# Side-chain swaps in a minibinder against a MarR-type protein

## The starting design

The starting design is a 90-residue minibinder with three helices and four strands, set against an HTH marR-type domain-containing protein. Every structure and every verdict on binding here comes from computation, not from experiment.

Target sequence: MRRRMLAQLEPWGITPHHARALRCIGETDRARLRDVADRLRIAARSATEVVDALQEKGLVTREPDPLDRRATLVSPTEDGRRLVEAIDAARAERNAEFFGALTAQDRATLHRILGSLPVE

Starting binder: MSIKELFALSIAKKAGVKSKDRKKVVRKFLEYAKENDLDDLTLPNEDSGESILVEFDDDGKGMTVYRKKNGKIIKKKYLSLKTLKKLLKQ

Binder Phe7, Ile11, Leu43 and Ile52 gather around target Leu114, while binder Phe29, Tyr32 and Leu41 cover target Phe98. Beside this hydrophobic surface, the binder forms salt bridges: Asp40 with target Arg23, Arg91 and Arg94, Glu55 with target Arg39, and Asp58 with target Arg20.

Each variant is built from, and compared with, the best design so far, called the reference. All swaps are in the binder.

## T42E and K75E

Binder Thr42, on strand 1, grazes target Asn95 and Phe99, while binder Lys75, on strand 4, has no lasting contact. With both changed to glutamate, predicted affinity rises.

Glu42 keeps the same light contacts, and Glu75 brushes target Val119. Added negative charge may suit this arginine-rich target, though neither swap can be credited alone. Both enter the reference.

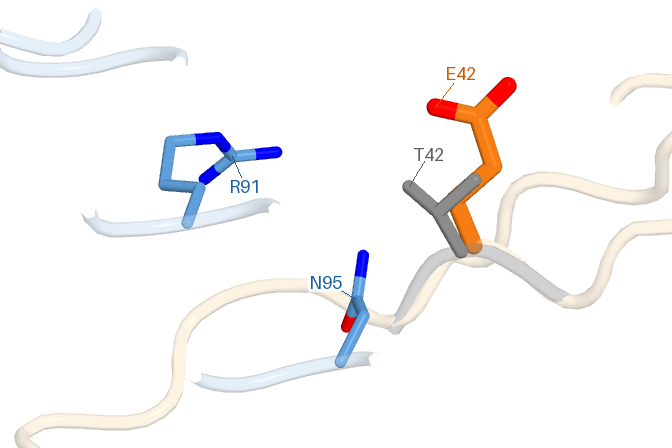
T42E beside target Arg91 and Asn95, with the old side chain gray, the new one orange and target residues blue. Each close-up shows one of several predicted models, with close polar atoms joined by dashes; the description keeps to bonds found in a majority of the models.

## A15M

Binder Ala15, on helix 1, only just reaches target Ile113. The methionine variant is more likely to bind, by the model.

Met15 lies against target Asp106, Leu110 and Ile113, and binder Ile11 also meets that leucine. The long, flexible side chain probably fills space that alanine leaves empty. This variant becomes the reference.

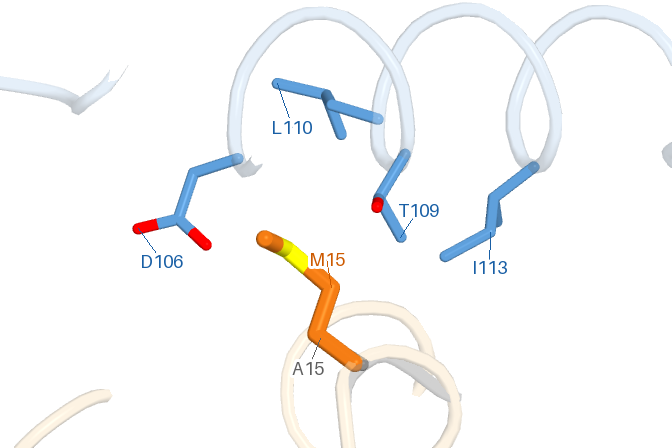
A15M with target Asp106, Thr109, Leu110 and Ile113.

## Y66F

On strand 3, binder Tyr66 rests against target Arg39 and hydrogen-bonds to it. Removing its hydroxyl leaves predicted affinity about the same.

Phe66 keeps the packing without the hydrogen bond, suggesting that the bond adds little. The reference retains tyrosine.

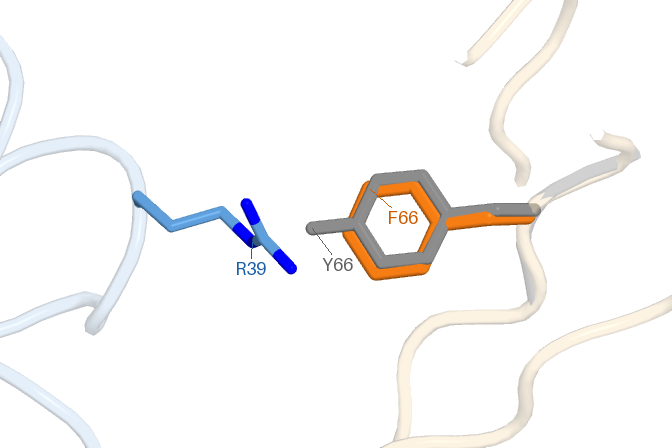
Y66F next to target Arg39.

## E42I

In the current reference, binder Glu42 makes a backbone hydrogen bond with target Asn95. Predicted affinity falls when isoleucine replaces it.

The bond survives, so the contacts do not explain the drop. Losing negative charge near the target's arginines is a plausible cause. Glu42 stays.

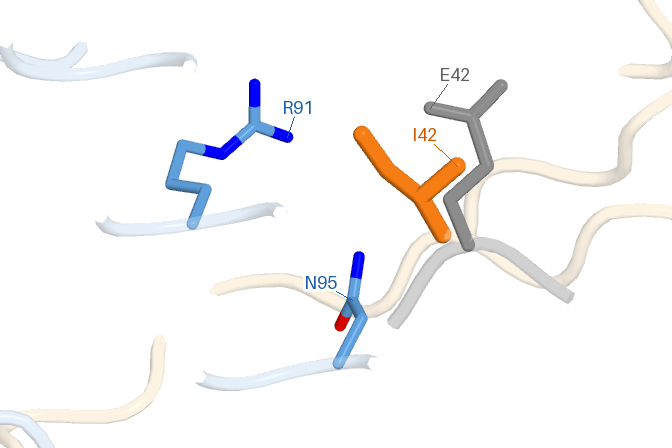
E42I with target Arg91 and Asn95.

## D58L

Binder Asp58, in a loop, hydrogen-bonds to target His17 and forms a salt bridge with target Arg20. With leucine here, predicted affinity rises sharply.

Leu58 nestles against target Pro16, His17 and Arg20. Binder Asp39 and Glu55 gain contact with that arginine, and binder Tyr32 reaches target Glu97. Meanwhile, binder Tyr66 loses its hold on target Arg39, and binder Ile11 leaves target Leu110.

The proline and histidine rings and the arginine's carbon chain probably offer a surface better suited to leucine than to a carboxylate, which is costly to strip of water. Leu58 joins the reference.

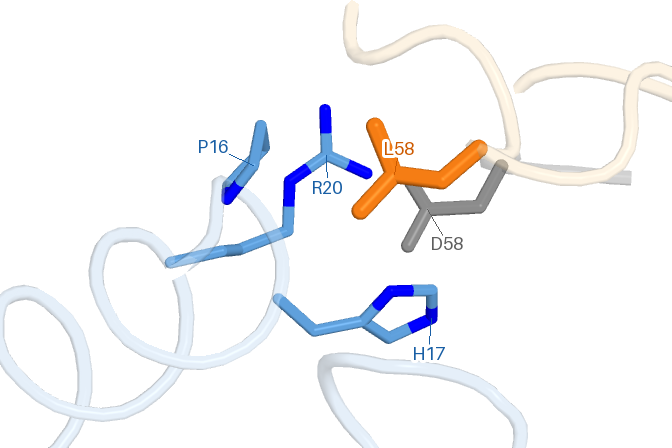
D58L with target Pro16, His17 and Arg20.

## Y32N and L43Q

Binder Tyr32, on helix 2, lies across target Arg94, Glu97 and Phe98, hydrogen-bonding to the arginine's backbone and to the glutamate. Binder Leu43, on strand 1, sits among target Phe99, Arg107, Leu110 and His111. The double variant is far less likely to bind, by the model.

Asn32 merely skims target Phe98. Gln43 still meets target Phe99 and His111 and adds hydrogen bonding to the target backbone, but loses target Leu110. Helix 1 of the binder sheds contacts too. Reduced hydrophobic cover is the likely cost, though the swaps' shares cannot be separated. Neither is kept.

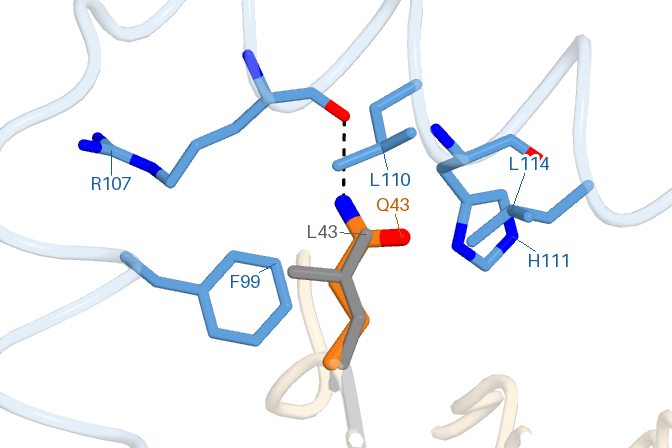
L43Q among target Phe99, Arg107, Leu110, His111 and Leu114.

## D39Q

Binder Asp39, a loop residue, has a backbone hydrogen bond with target Arg20. On swapping to glutamine, predicted affinity falls.

Gln39 still hydrogen-bonds to that arginine, and polar contacts appear elsewhere, but binder Tyr32 loses packing against target Arg94 and its contact with target Glu97. That loosening, or the lost negative charge, may outweigh the gains. The reference keeps Asp39.

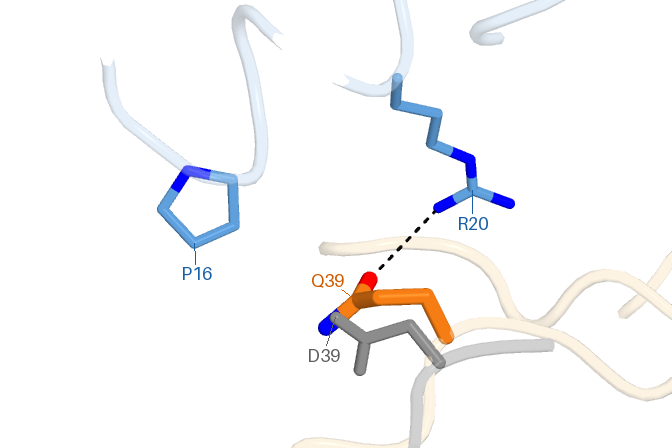
D39Q near target Pro16 and Arg20.

## M15H and Y66A

Binder Met15 spans target Asp106, Leu110 and Ile113, whereas binder Tyr66 now only grazes target Arg39. Together, the swaps make the design much less likely to bind, by the model.

His15 hydrogen-bonds to target Asp106 and meets target Thr109, leaving the hydrophobic pair. Ala66 has no stable contact, and binder Ile11 and Tyr32 lose packing. Polar histidine may be a poor substitute for methionine, but removing the tyrosine ring could also matter. Both swaps are dropped.

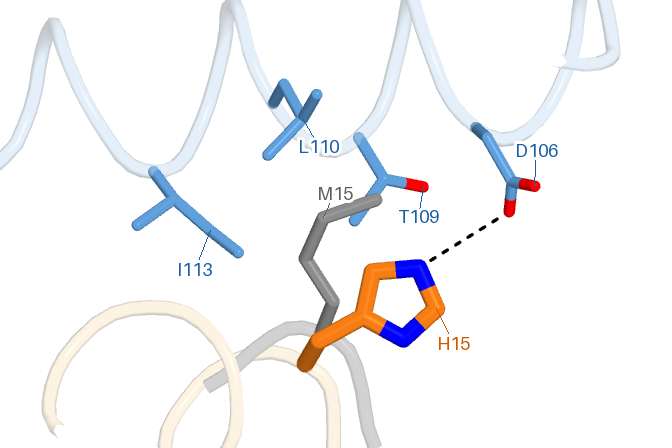
M15H with target Asp106, Thr109, Leu110 and Ile113.

## E42L

Binder Glu42 forms a salt bridge with target Arg91 in this reference. Predicted affinity falls steeply with leucine in its place.

Leu42 makes only glancing contact with target Asn95 and Phe99, and a new salt bridge from binder Asp39 to target Arg20 apparently cannot compensate. Taken with E42I, this suggests that the position favors an acid over a hydrophobic group. Glutamate remains.

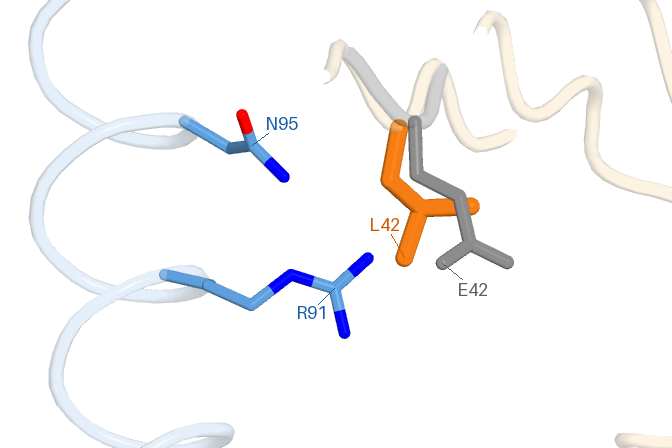
E42L beside target Arg91 and Asn95.

## L43F

Phenylalanine replaces binder Leu43, which contacts target Phe99, Arg107, Leu110 and His111. By the model, this variant is far less likely to bind.

The ring touches target Phe99, Leu110 and Leu114 but gives up the arginine and histidine, and binder Leu41 loses target Phe99. A rigid, bulkier group probably disturbs a close fit. Leu43 is retained.

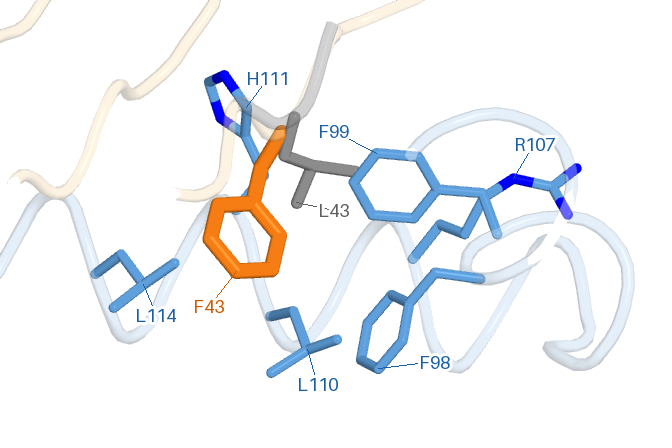
L43F among target Phe98, Phe99, Arg107, Leu110, His111 and Leu114.

## E35M

Binder Glu35, on helix 2, has no persistent partner on the target. Predicted affinity hardly moves with methionine.

Met35 brushes target Arg2, and binder Arg67 loses its hydrogen bond to the backbone of target Gly115. The position seems too peripheral to matter much, and the reference is unchanged.

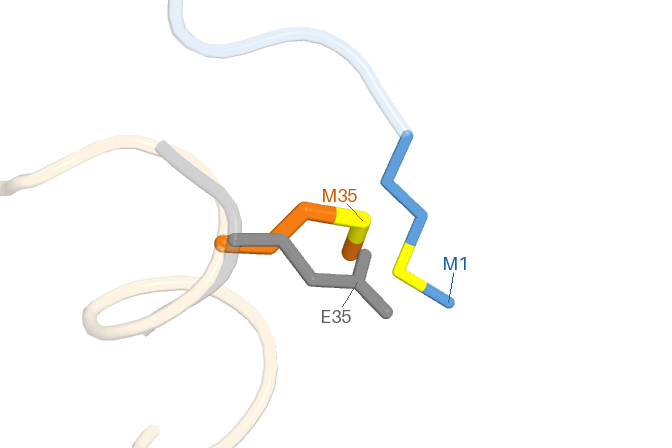
E35M near target Met1.

## K14R

On helix 1, binder Lys14 leans on target Ile113. The arginine variant is about as likely to bind, by the model.

Arg14 makes the same contact, presumably because either side chain offers a stretch of carbon to the isoleucine. Lysine stays.

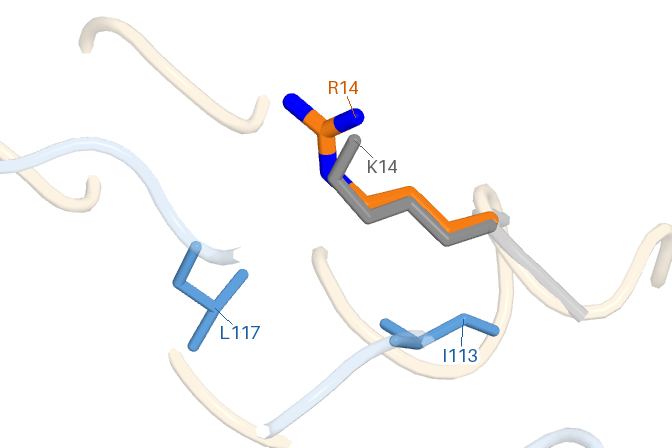
K14R with target Ile113 and Leu117.

## M15L

Leucine takes the place of binder Met15, which lies along target Asp106, Leu110 and Ile113. Predicted affinity falls.

Leu15 contacts target Asp106 and Thr109, while binder Ile11 shifts from target Leu114 to Leu110. The shorter, branched side chain seems unable to match methionine's reach, despite being hydrophobic. The reference keeps Met15.

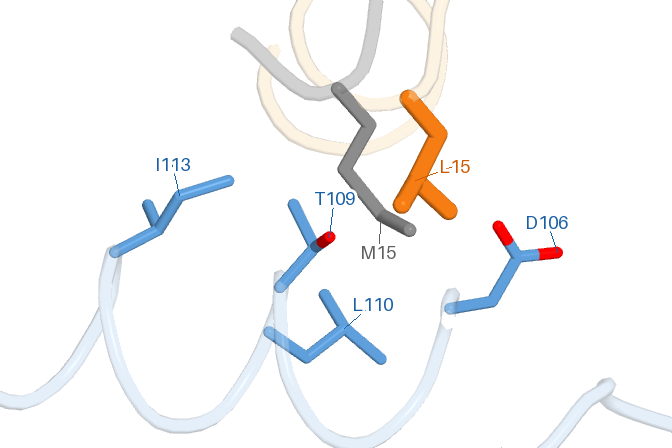
M15L beside target Asp106, Thr109, Leu110 and Ile113.

## T83S

Binder Thr83, on helix 3, touches target Glu120 and hydrogen-bonds to it. With serine, predicted affinity holds steady.

Ser83 preserves both interactions, so threonine's methyl group appears dispensable. The swap is not carried forward.

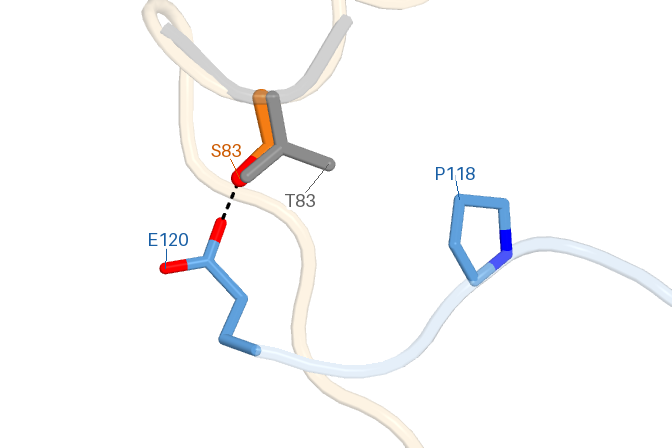
T83S with target Pro118 and Glu120.

## L43Y

Binder Leu43, seated among target Phe99, Arg107, Leu110 and His111, becomes tyrosine. The result is less likely to bind, by the model.

Tyr43 keeps only target Phe99, which binder Pro44 now also meets, and binder Ile11 loses target Leu114. An aromatic ring again seems to fit poorly, though the contacts do not explain why tyrosine costs less than phenylalanine. Leucine stays.

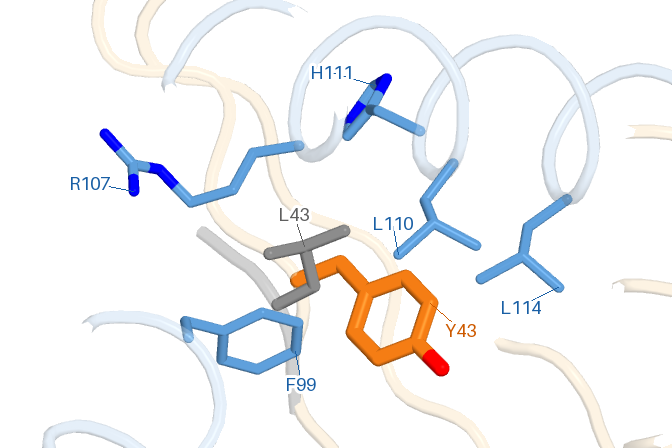
L43Y among target Phe99, Arg107, Leu110, His111 and Leu114.

## T83H

Histidine replaces binder Thr83, a hydrogen-bond partner of target Glu120. There is no clear change in predicted affinity.

His83 bonds to the backbone of target Pro118 and rests against target Val119 and Glu120. This terminal loop of the target may accommodate several polar side chains equally well. Thr83 remains.

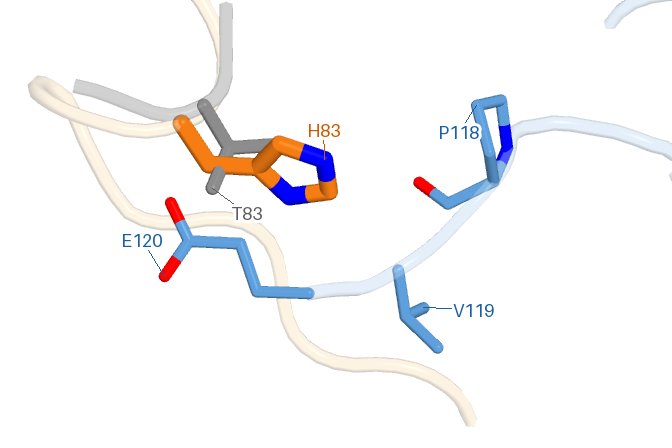
T83H beside target Pro118, Val119 and Glu120.

## E55Q and Y66W

Binder Glu55, on strand 2, contacts target Arg20 and forms a salt bridge with target Arg39, which binder Tyr66 only skims. With both swaps, predicted affinity falls.

Gln55 keeps target Arg20 but loses Arg39, and Trp66 finds no lasting partner. Binder Ile11 and Tyr32 also lose contacts. The missing salt bridge is a likely contributor, although tryptophan's bulk cannot be ruled out. Neither swap is adopted.

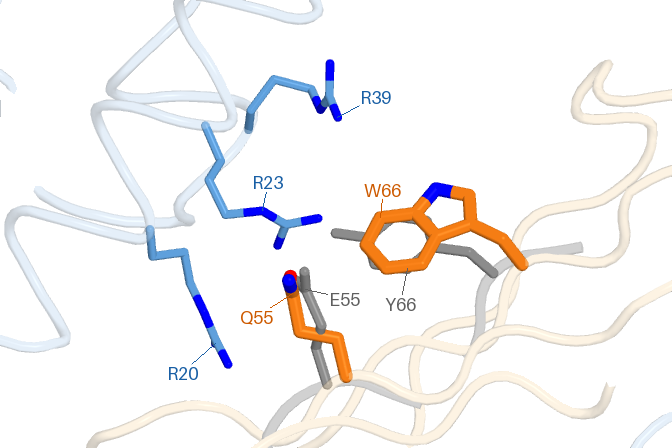
E55Q and Y66W with target Arg20, Arg23 and Arg39.

## I11F and N36V

Binder Ile11, on helix 1, sits against target Leu114, and binder Asn36, on helix 2, against target Arg94. Predicted affinity falls a long way for the pair of swaps.

Phe11 moves to target Leu110. Val36 stays on target Arg94, but binder Tyr32 loses its packing there and its contact with target Glu97. The larger ring may crowd the interface, or valine may unsettle helix 2; this variant cannot tell them apart. The reference stands.

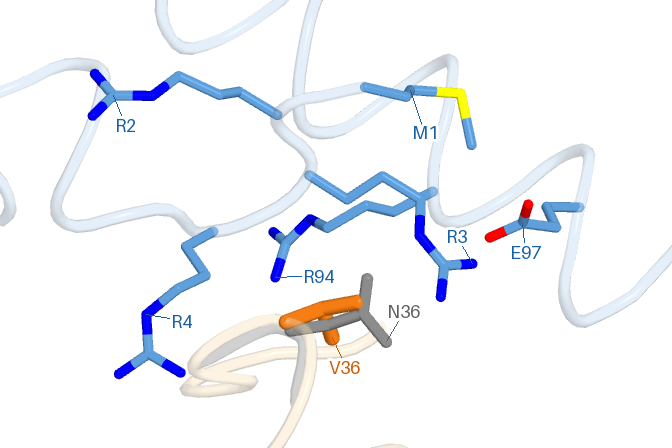
N36V with target Arg94, Glu97 and Met1 through Arg4.

## The final design

The best design overall carries A15M, T42E, D58L and K75E. By the model, it is far more likely to bind than the start, and its interface is predicted with confidence.

Final binder: MSIKELFALSIAKKMGVKSKDRKKVVRKFLEYAKENDLDDLELPNEDSGESILVEFDLDGKGMTVYRKKNGKIIEKKYLSLKTLKKLLKQ

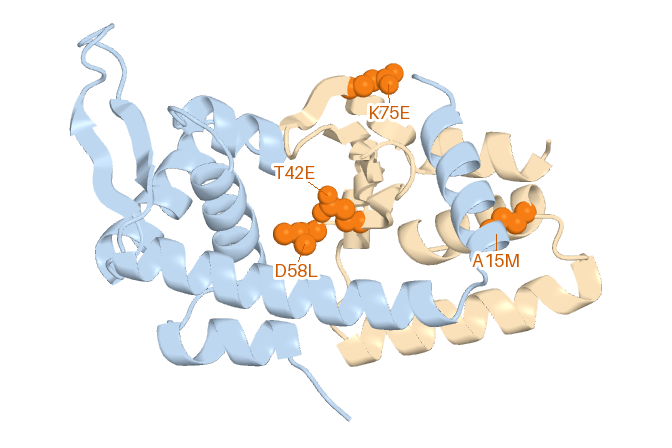
The final complex, with the target pale blue, the binder pale orange and side chains that differ from the start as orange spheres.

## What this target wants

The predictions favor closely fitted hydrophobic cover over target Phe98, Phe99, Leu110, Ile113 and Leu114. On the binder, that means leucine at 43 and a long, flexible methionine at 15, supported by Phe7, Ile11, Phe29, Tyr32 and Leu41. They also strongly favor leucine over aspartate at binder position 58, against target Pro16, His17 and Arg20, even at the price of a salt bridge.

Elsewhere, the predictions favor acids near the target's arginines. Single swaps support binder Asp39 and Glu42, whereas the case for Glu55 rests on a paired swap and that for Asp40 on contacts alone. Binder positions 14, 35 and 83 tolerate the swaps tried, as does 66 with phenylalanine.

The changes to avoid, by the model, are aromatic rings at binder position 43, hydrophobic residues at 42, leucine at 15 and glutamine at 39. Paired swaps also caution, less directly, against putting small or polar side chains into the hydrophobic patch, or combining phenylalanine at 11 with valine at 36.